Substitutions in a Minibinder Against a Rubrerythrin-Domain Protein

A glutamate stands out on the helical surface of the target, a rubrerythrin diiron-binding domain-containing protein from the DPANN group. The second and third helices of a 74-residue minibinder converge on it.

Target sequence: MDLKEALKVALEMEQKGHKIYKDAAERTANPHVRETFNYLADQEIHHITEIEDYIASESPVQELKGDTQTQVQDFFTTTTQKFKEKTALAEDDVKAYETGMDLERKGYAFYKQQYEQATGEEAKKFFDFLMHQENAHYELLEKDYEYLSDTIGFFGKEEEHMFEGG

Starting binder: GNSEYSKEDLKKLLDKKIVEAMSPEIAEAEEAKRKKVIEVYVEIKFDENPNPTLEDLEDYAQMMHDIYAYRYNR

This is the structural model for those sequences.
């Protein structure tokens, strides 16, 4: 796949992801879910803007603005601390997480393929960055889903152990 | 129904809807970039749906408007 076709596919994928996260954030009654999907919708805007700039200028922007893996992990930690009392996941929330994880997984595979096929250093750096962004977003969704699906989750099992200490 | 909407019909609708999401200054400054992005987006949508309805065109244009509004009104 040549670079121009890859950028077209990338634009469509990222626009679709943005709409999915934005719509899920607007529909949910769960404030933790809303925070996560608003965050991911913002991250997709960075990707869309950078892809559009690449399409328009035929070269990638020098500074890529998506959050690093560490910053995404910090977001998860902050959000779980902010919403200590979990609201149960609605069926629509579960579906949104599954859709998001599938979309991020497919995006990772696509960007990895483009990275491997790219012949220019700039294109390789661009796809390498996006590939790692997609992985970080997948991990966020997975951790969030696991945390929220288990109402005794990350903290309940440890708390239960403390009470069994005799 | 009538499905003879062209790429030019979508380009015009996209340009209108995107500009509505921008200040006049940004719309003028970014006109060349916007036209290149619209060309690419139209190709994507017509490859996916060669015979779009009016509702399809309106949905495509609304999605682009919402992305640009989100970008410039944050």

That glutamate is the target's Glu52, and the site around it mixes charged and polar side chains with nonpolar ones such as Ile45 and Ile55. Each mutant carries one substitution in the binder and is compared with the current lead, the best design up to that point. All structures and binding outcomes here are computed, and none has been measured.

Problem 1. Binder Arg71, on helix 3, forms a salt bridge with target Glu52, hydrogen-bonds to Thr49 and rests against Ile45. Would R71Y hurt how this binder sticks to the target? Solution. No, the prediction shows no real effect. Tyrosine gives up the polar bonds but lies against Ile45 and Thr49, so ring packing may offset the loss. The starting design remains the current lead.

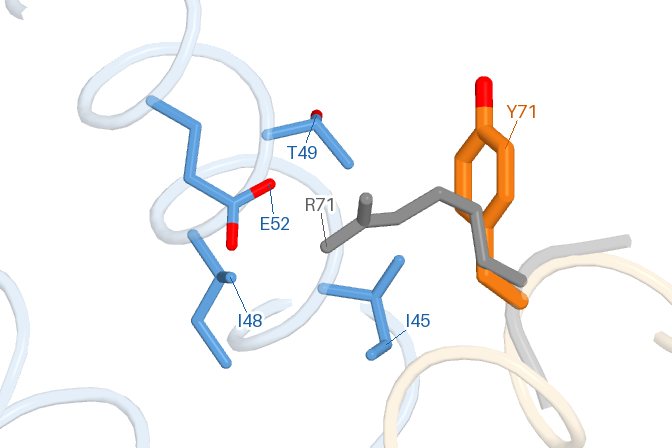
R71Y, with the old side chain in gray, the new one in orange, and target Ile45, Ile48, Thr49 and Glu52 in blue. In every panel, a dashed line is a polar contact in that particular model; the text counts only contacts that most of the models share.

Problem 2. Binder Val40, on helix 2, nestles against target Lys8 and Ile55. Evaluate the effect of V40S on affinity. Solution. Predicted affinity decreases sharply, and the mutant cannot be placed reliably on the target. Small, polar serine is probably a poor partner for isoleucine and the hydrocarbon stem of lysine. Val40 stays.

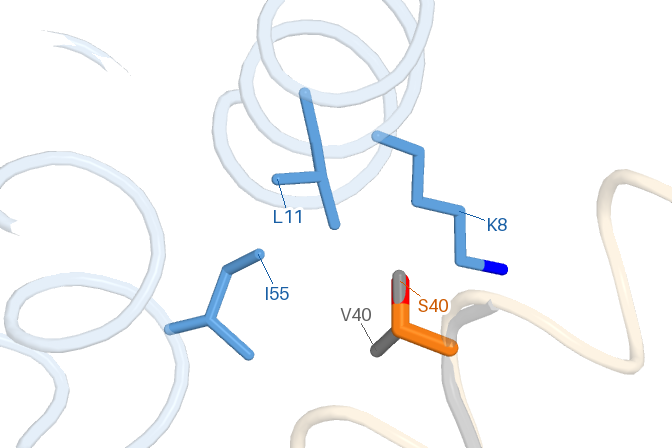
V40S, laid onto the earlier design's pose, with target Lys8, Leu11 and Ile55.

Problem 3. Binder Lys33, on helix 2, pairs its charge with target Asp53 and touches Glu52 and Ala56. In which direction does K33N push binding? Solution. Steeply downward in the prediction, with no convincing bound arrangement. Short, neutral asparagine cannot make the salt bridge, which likely matters at this acidic patch. Lys33 stays.

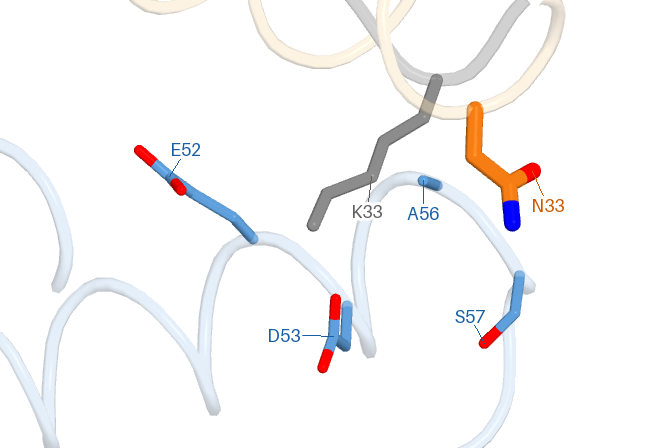
K33N, with target Glu52, Asp53, Ala56 and Ser57.

Problem 4. Binder Glu31, on helix 2, has no lasting contact with the target. Would E31A hurt binding? Solution. No, it is actually predicted to help. Alanine makes no lasting contact either, so the explanation is uncertain: it may steady the helix, or losing a negative charge may ease the approach to an acidic patch. This mutant becomes the current lead.

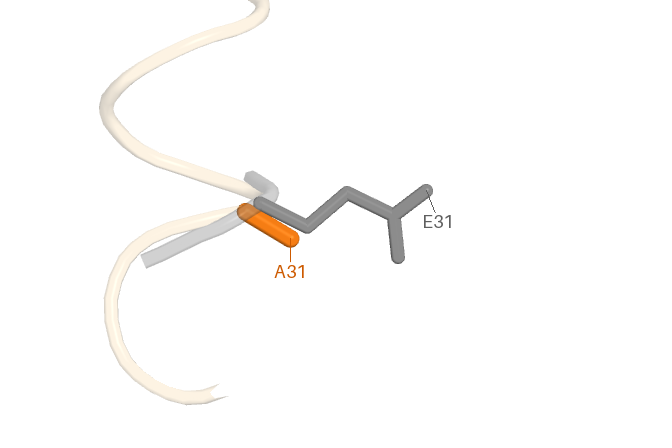
E31A, with no target residue close enough to draw.

Problem 5. Binder Val37, on helix 2, leans against target Glu52. Evaluate the effect of V37R on affinity. Solution. Computed affinity decreases greatly, and no dependable complex emerges. Arginine might seem a natural partner for glutamate, but it is probably too large for the space valine fills. Val37 is kept.

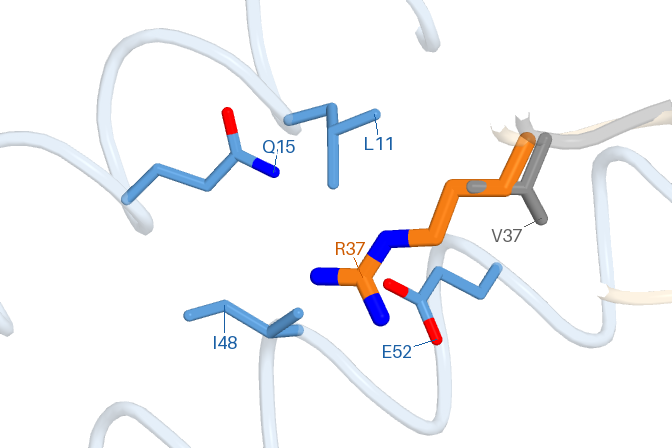
V37R, laid onto the earlier design's pose, with target Leu11, Gln15, Ile48 and Glu52.

Problem 6. Binder Glu43, on helix 2, only grazes target Lys8. In which direction does E43V push binding? Solution. Downward, as modelled. Valine grazes the same lysine, but it offers no opposite charge, so lost electrostatic attraction is a plausible cause. Glu43 is kept.

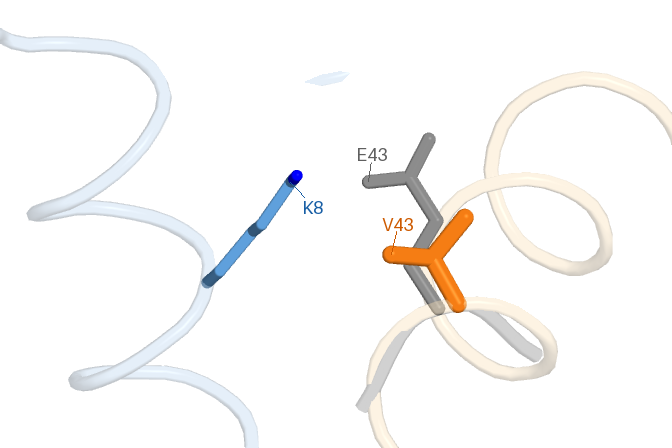
E43V, with target Lys8.

Problem 7. Binder Glu30, on helix 2, has no regular partner on the target. Would E30Q hurt how the binder sticks? Solution. No, it is expected to help. Glutamine also lacks a partner, and binder Ile67 loses its contact with target Ile48, so the contacts do not explain the gain. Reduced repulsion from the target's acidic residues is one possibility. E30Q joins E31A in the current lead.

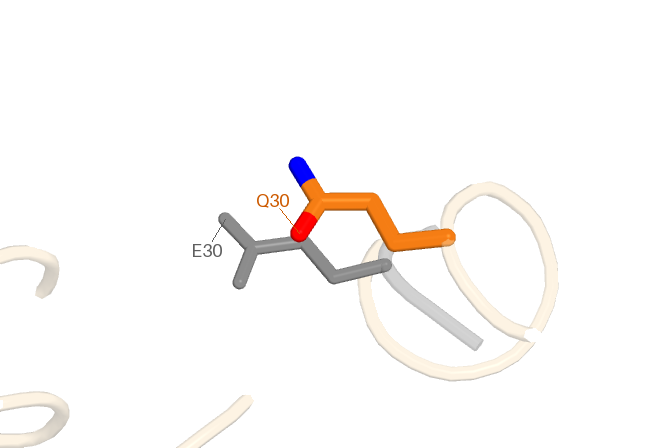
E30Q, with no target residue near enough to show.

Problem 8. Binder Met64, on helix 3, brushes target Gln15 and Glu52. Evaluate the effect of M64S on affinity. Solution. Predicted affinity increases. Serine makes no persistent target contact, and binder Tyr41 leaves target Gln15. In the resulting design, Tyr41 lies against target Leu11 and hydrogen-bonds to Glu52, while binder Tyr60 hydrogen-bonds to Gln15. Removing methionine's bulk may let these rings settle better. M64S is carried forward in the current lead.

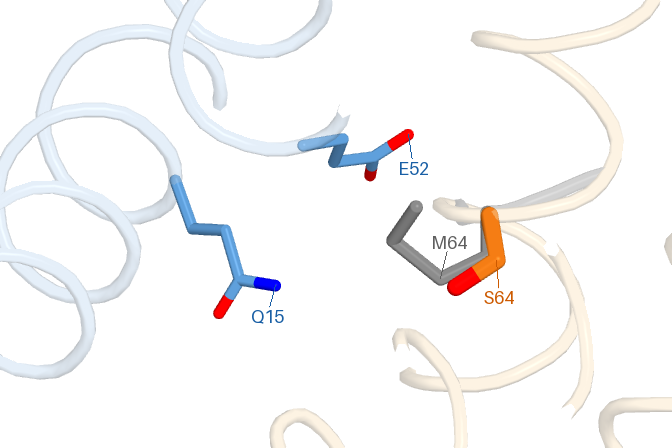
M64S, with target Gln15 and Glu52.

Problem 9. Binder Leu57, on helix 3, does not consistently touch the target. In which direction does L57M push binding? Solution. Far downward, by the prediction. Methionine also stays off the target, yet binder Tyr60 loses its hold on target Gln15, binder Tyr41 returns there, and binder Ile67 parts from target His18. Altered packing within the binder may spread to the interface. Leu57 stays.

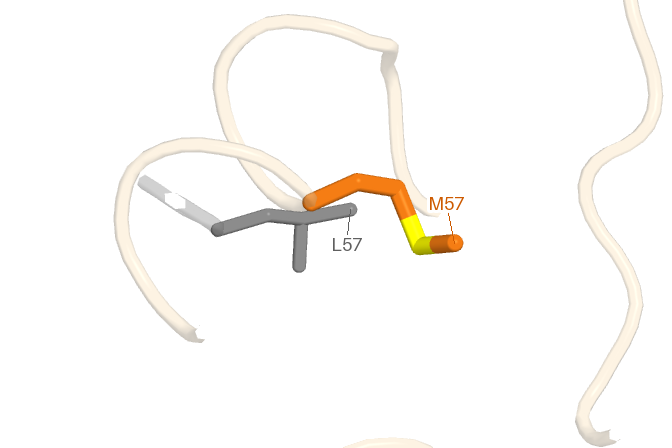
L57M, with no target residue within drawing range.

Problem 10. Binder Lys36, on helix 2, lies against target Ala56 and hydrogen-bonds to its backbone. Would K36Y hurt binding? Solution. Yes, it is predicted to hurt badly. Tyrosine still touches Ala56 but drops the hydrogen bond. Binder Glu43 also loses a salt bridge to target Lys8, and binder Tyr41 replaces Tyr60 at target Gln15. The backbone bond probably helps position the whole helix. Lys36 stays.

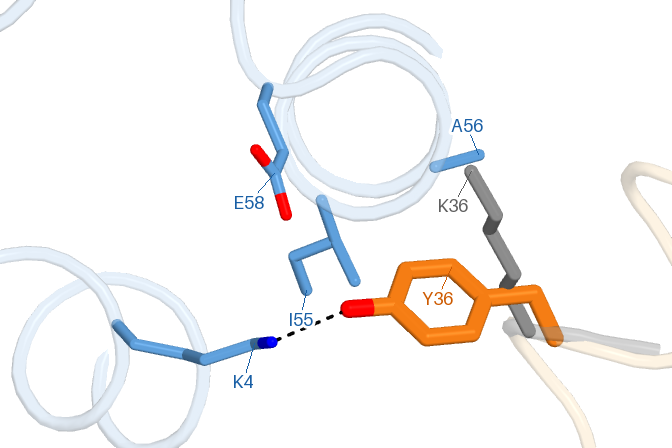
K36Y, with target Lys4, Ile55, Ala56 and Glu58.

Problem 11. Binder Val19 sits on helix 1, without a stable target contact. Evaluate the effect of V19A on affinity. Solution. Modelled affinity decreases sharply, and the binder's placement becomes uncertain. Interface contacts offer no explanation, though the smaller alanine may weaken the packing that holds the binder's helices together. Val19 is retained.

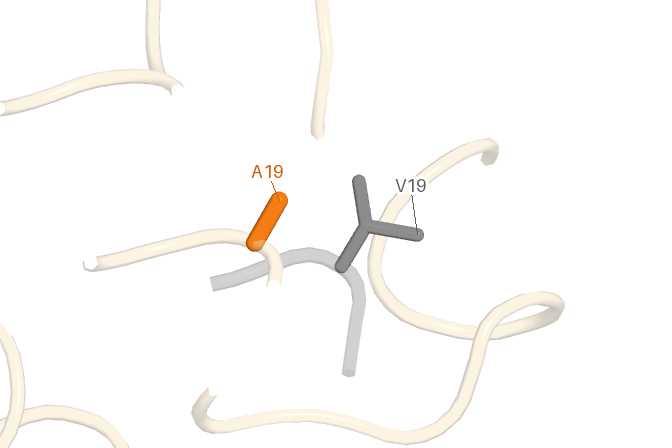
V19A, with no target residue close enough to appear.

Problem 12. In the current lead, Val40 still sits against target Lys8 and Ile55. In which direction does V40A push binding? Solution. Strongly downward, as computed. Alanine only skims those residues. Since it is nonpolar and still fares poorly, the position seems to need enough bulk to span the gap. Val40 is retained.

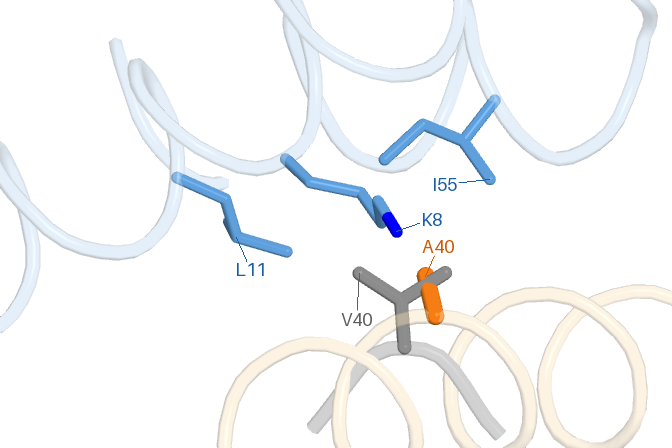
V40A, with target Lys8, Leu11 and Ile55.

Problem 13. Binder Ile44, on helix 2, presses against target Lys8, Leu11 and Glu12. Would I44D hurt how the binder sticks? Solution. Yes, the predicted harm is large, and no trustworthy pose remains. Although Lys8 offers an opposite charge, aspartate likely strips nonpolar cover from Leu11 and repels Glu12. Ile44 stays.

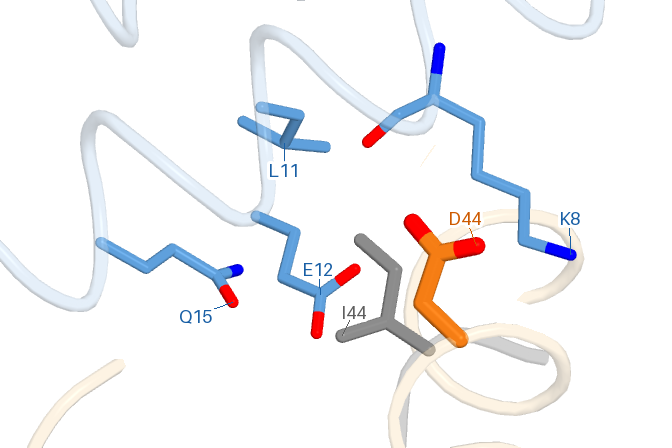
I44D, laid onto the earlier design's pose, with target Lys8, Leu11, Glu12 and Gln15.

Problem 14. Binder Val40 meets target Lys8 and Ile55 with a compact, branched side chain. Evaluate the effect of V40Y on affinity. Solution. Predicted affinity decreases, though less than with alanine. Tyrosine keeps those contacts and reaches target Lys4, which also gains a salt bridge with binder Glu43. The ring presumably supplies nonpolar surface but fits awkwardly enough to outweigh the extra contacts. Val40 stays.

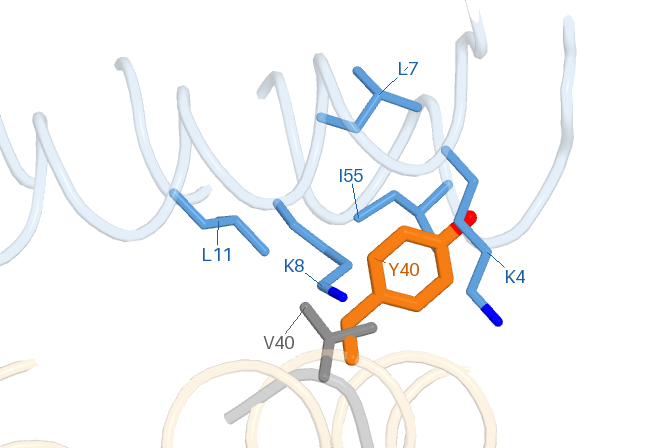
V40Y, with target Lys4, Leu7, Lys8, Leu11 and Ile55.

Problem 15. Binder Lys33 now lies along target Asp53 and Ala56, keeping its salt bridge to Asp53. In which direction does K33H push binding? Solution. Sharply downward in the prediction. Histidine makes only a hydrogen bond to Asp53, and the binder shifts. Its Met63, Asp66 and Tyr70 pick up target His18, Ile45 and His46 respectively, while its Tyr41 lets go of target Leu11 and Glu52. As with asparagine, lysine's reach and full charge seem to be missed. Lys33 is kept.

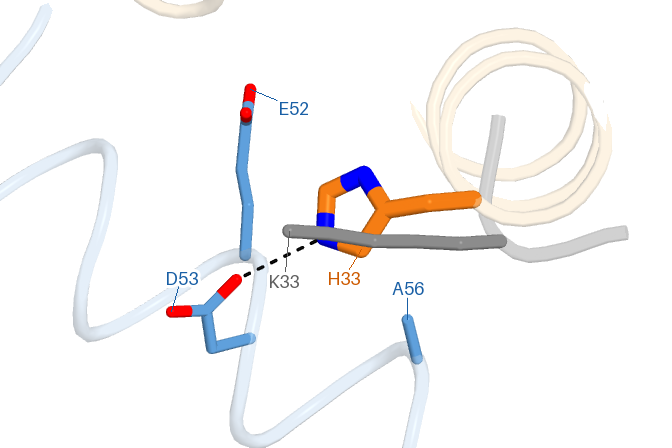
K33H, with target Glu52, Asp53 and Ala56.

Problem 16. Consider again binder Val40, tucked against target Lys8 and Ile55. Would V40Q hurt binding? Solution. Yes, it is expected to hurt greatly, and the mutant finds no well-defined position on the target. Glutamine has ample size, but its flexible chain and polar amide probably make a poor match for this hydrocarbon surface. Val40 is kept.

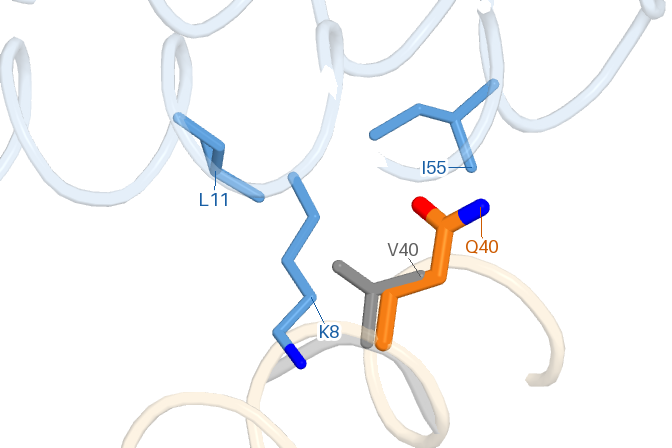
V40Q, laid onto the earlier design's pose, with target Lys8, Leu11 and Ile55.

Problem 17. Binder Tyr70, on helix 3, rests on target Asp42 and Ile45. Evaluate the effect of Y70F on affinity. Solution. Computed affinity decreases steeply. Phenylalanine keeps the same packing and binder Tyr41 regains target Gln15, so the contacts leave the drop unexplained. The missing hydroxyl may matter near Asp42: Tyr70 hydrogen-bonds to it in the starting design, although that bond is not evident in the current lead. Tyr70 stays.

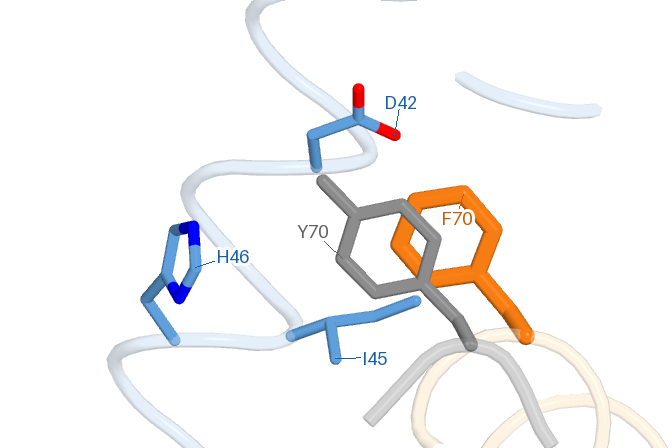
Y70F, with target Asp42, Ile45 and His46.

Problem 18. Binder Tyr68, on helix 3, both touches and hydrogen-bonds to target Glu52. In which direction does Y68L push binding? Solution. Far downward, as modelled. Leucine keeps no steady hold on the target, most likely because it is shorter and has no hydroxyl to offer the carboxylate. Tyr68 stays.

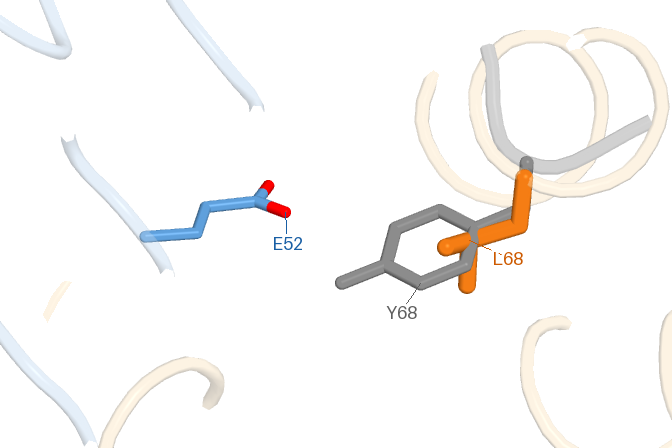
Y68L, with target Glu52.

The best design overall is the mutant from Problem 8, which combines E30Q, E31A and M64S. It is predicted to bind far better than the starting design, and its interface is modelled with confidence.

Final binder: GNSEYSKEDLKKLLDKKIVEAMSPEIAEAQAAKRKKVIEVYVEIKFDENPNPTLEDLEDYAQMSHDIYAYRYNR

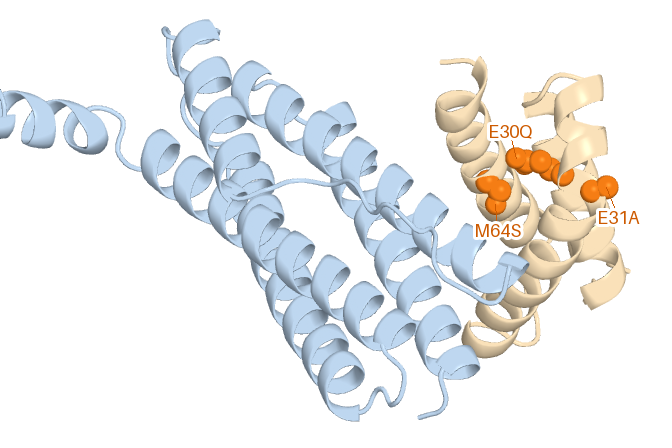
The whole final complex, with the target in pale blue, the binder in pale orange and the side chains from E30Q, E31A and M64S as orange spheres.

On binder helix 2, the predictions favor branched nonpolar side chains: Val40 against target Lys8 and Ile55, and Ile44 against target Lys8, Leu11 and Glu12. Position 40 is especially demanding, with smaller, polar and aromatic replacements all faring worse. They also favor a compact Val37 beside target Glu52, long positive lysines at 33 and 36 for target Asp53 and the Ala56 backbone, and an acidic Glu43 near target Lys8.

On helix 3, they favor tyrosines at 68 and 70, facing target Glu52 and Asp42, and a small serine at 64, while position 71 accepts arginine or tyrosine. Binder Tyr41 and Tyr60 add hydrogen bonds to target Glu52 and Gln15, though neither is tested directly. Away from the interface, neutral residues at 30 and 31 do better than glutamates.

For good predicted binding, avoid putting polar or charged groups at binder positions 37, 40 and 44, giving up the lysines' charges or the hydroxyls at 68 and 70, and assuming that Val19 and Leu57 are free to change because they lie off the target.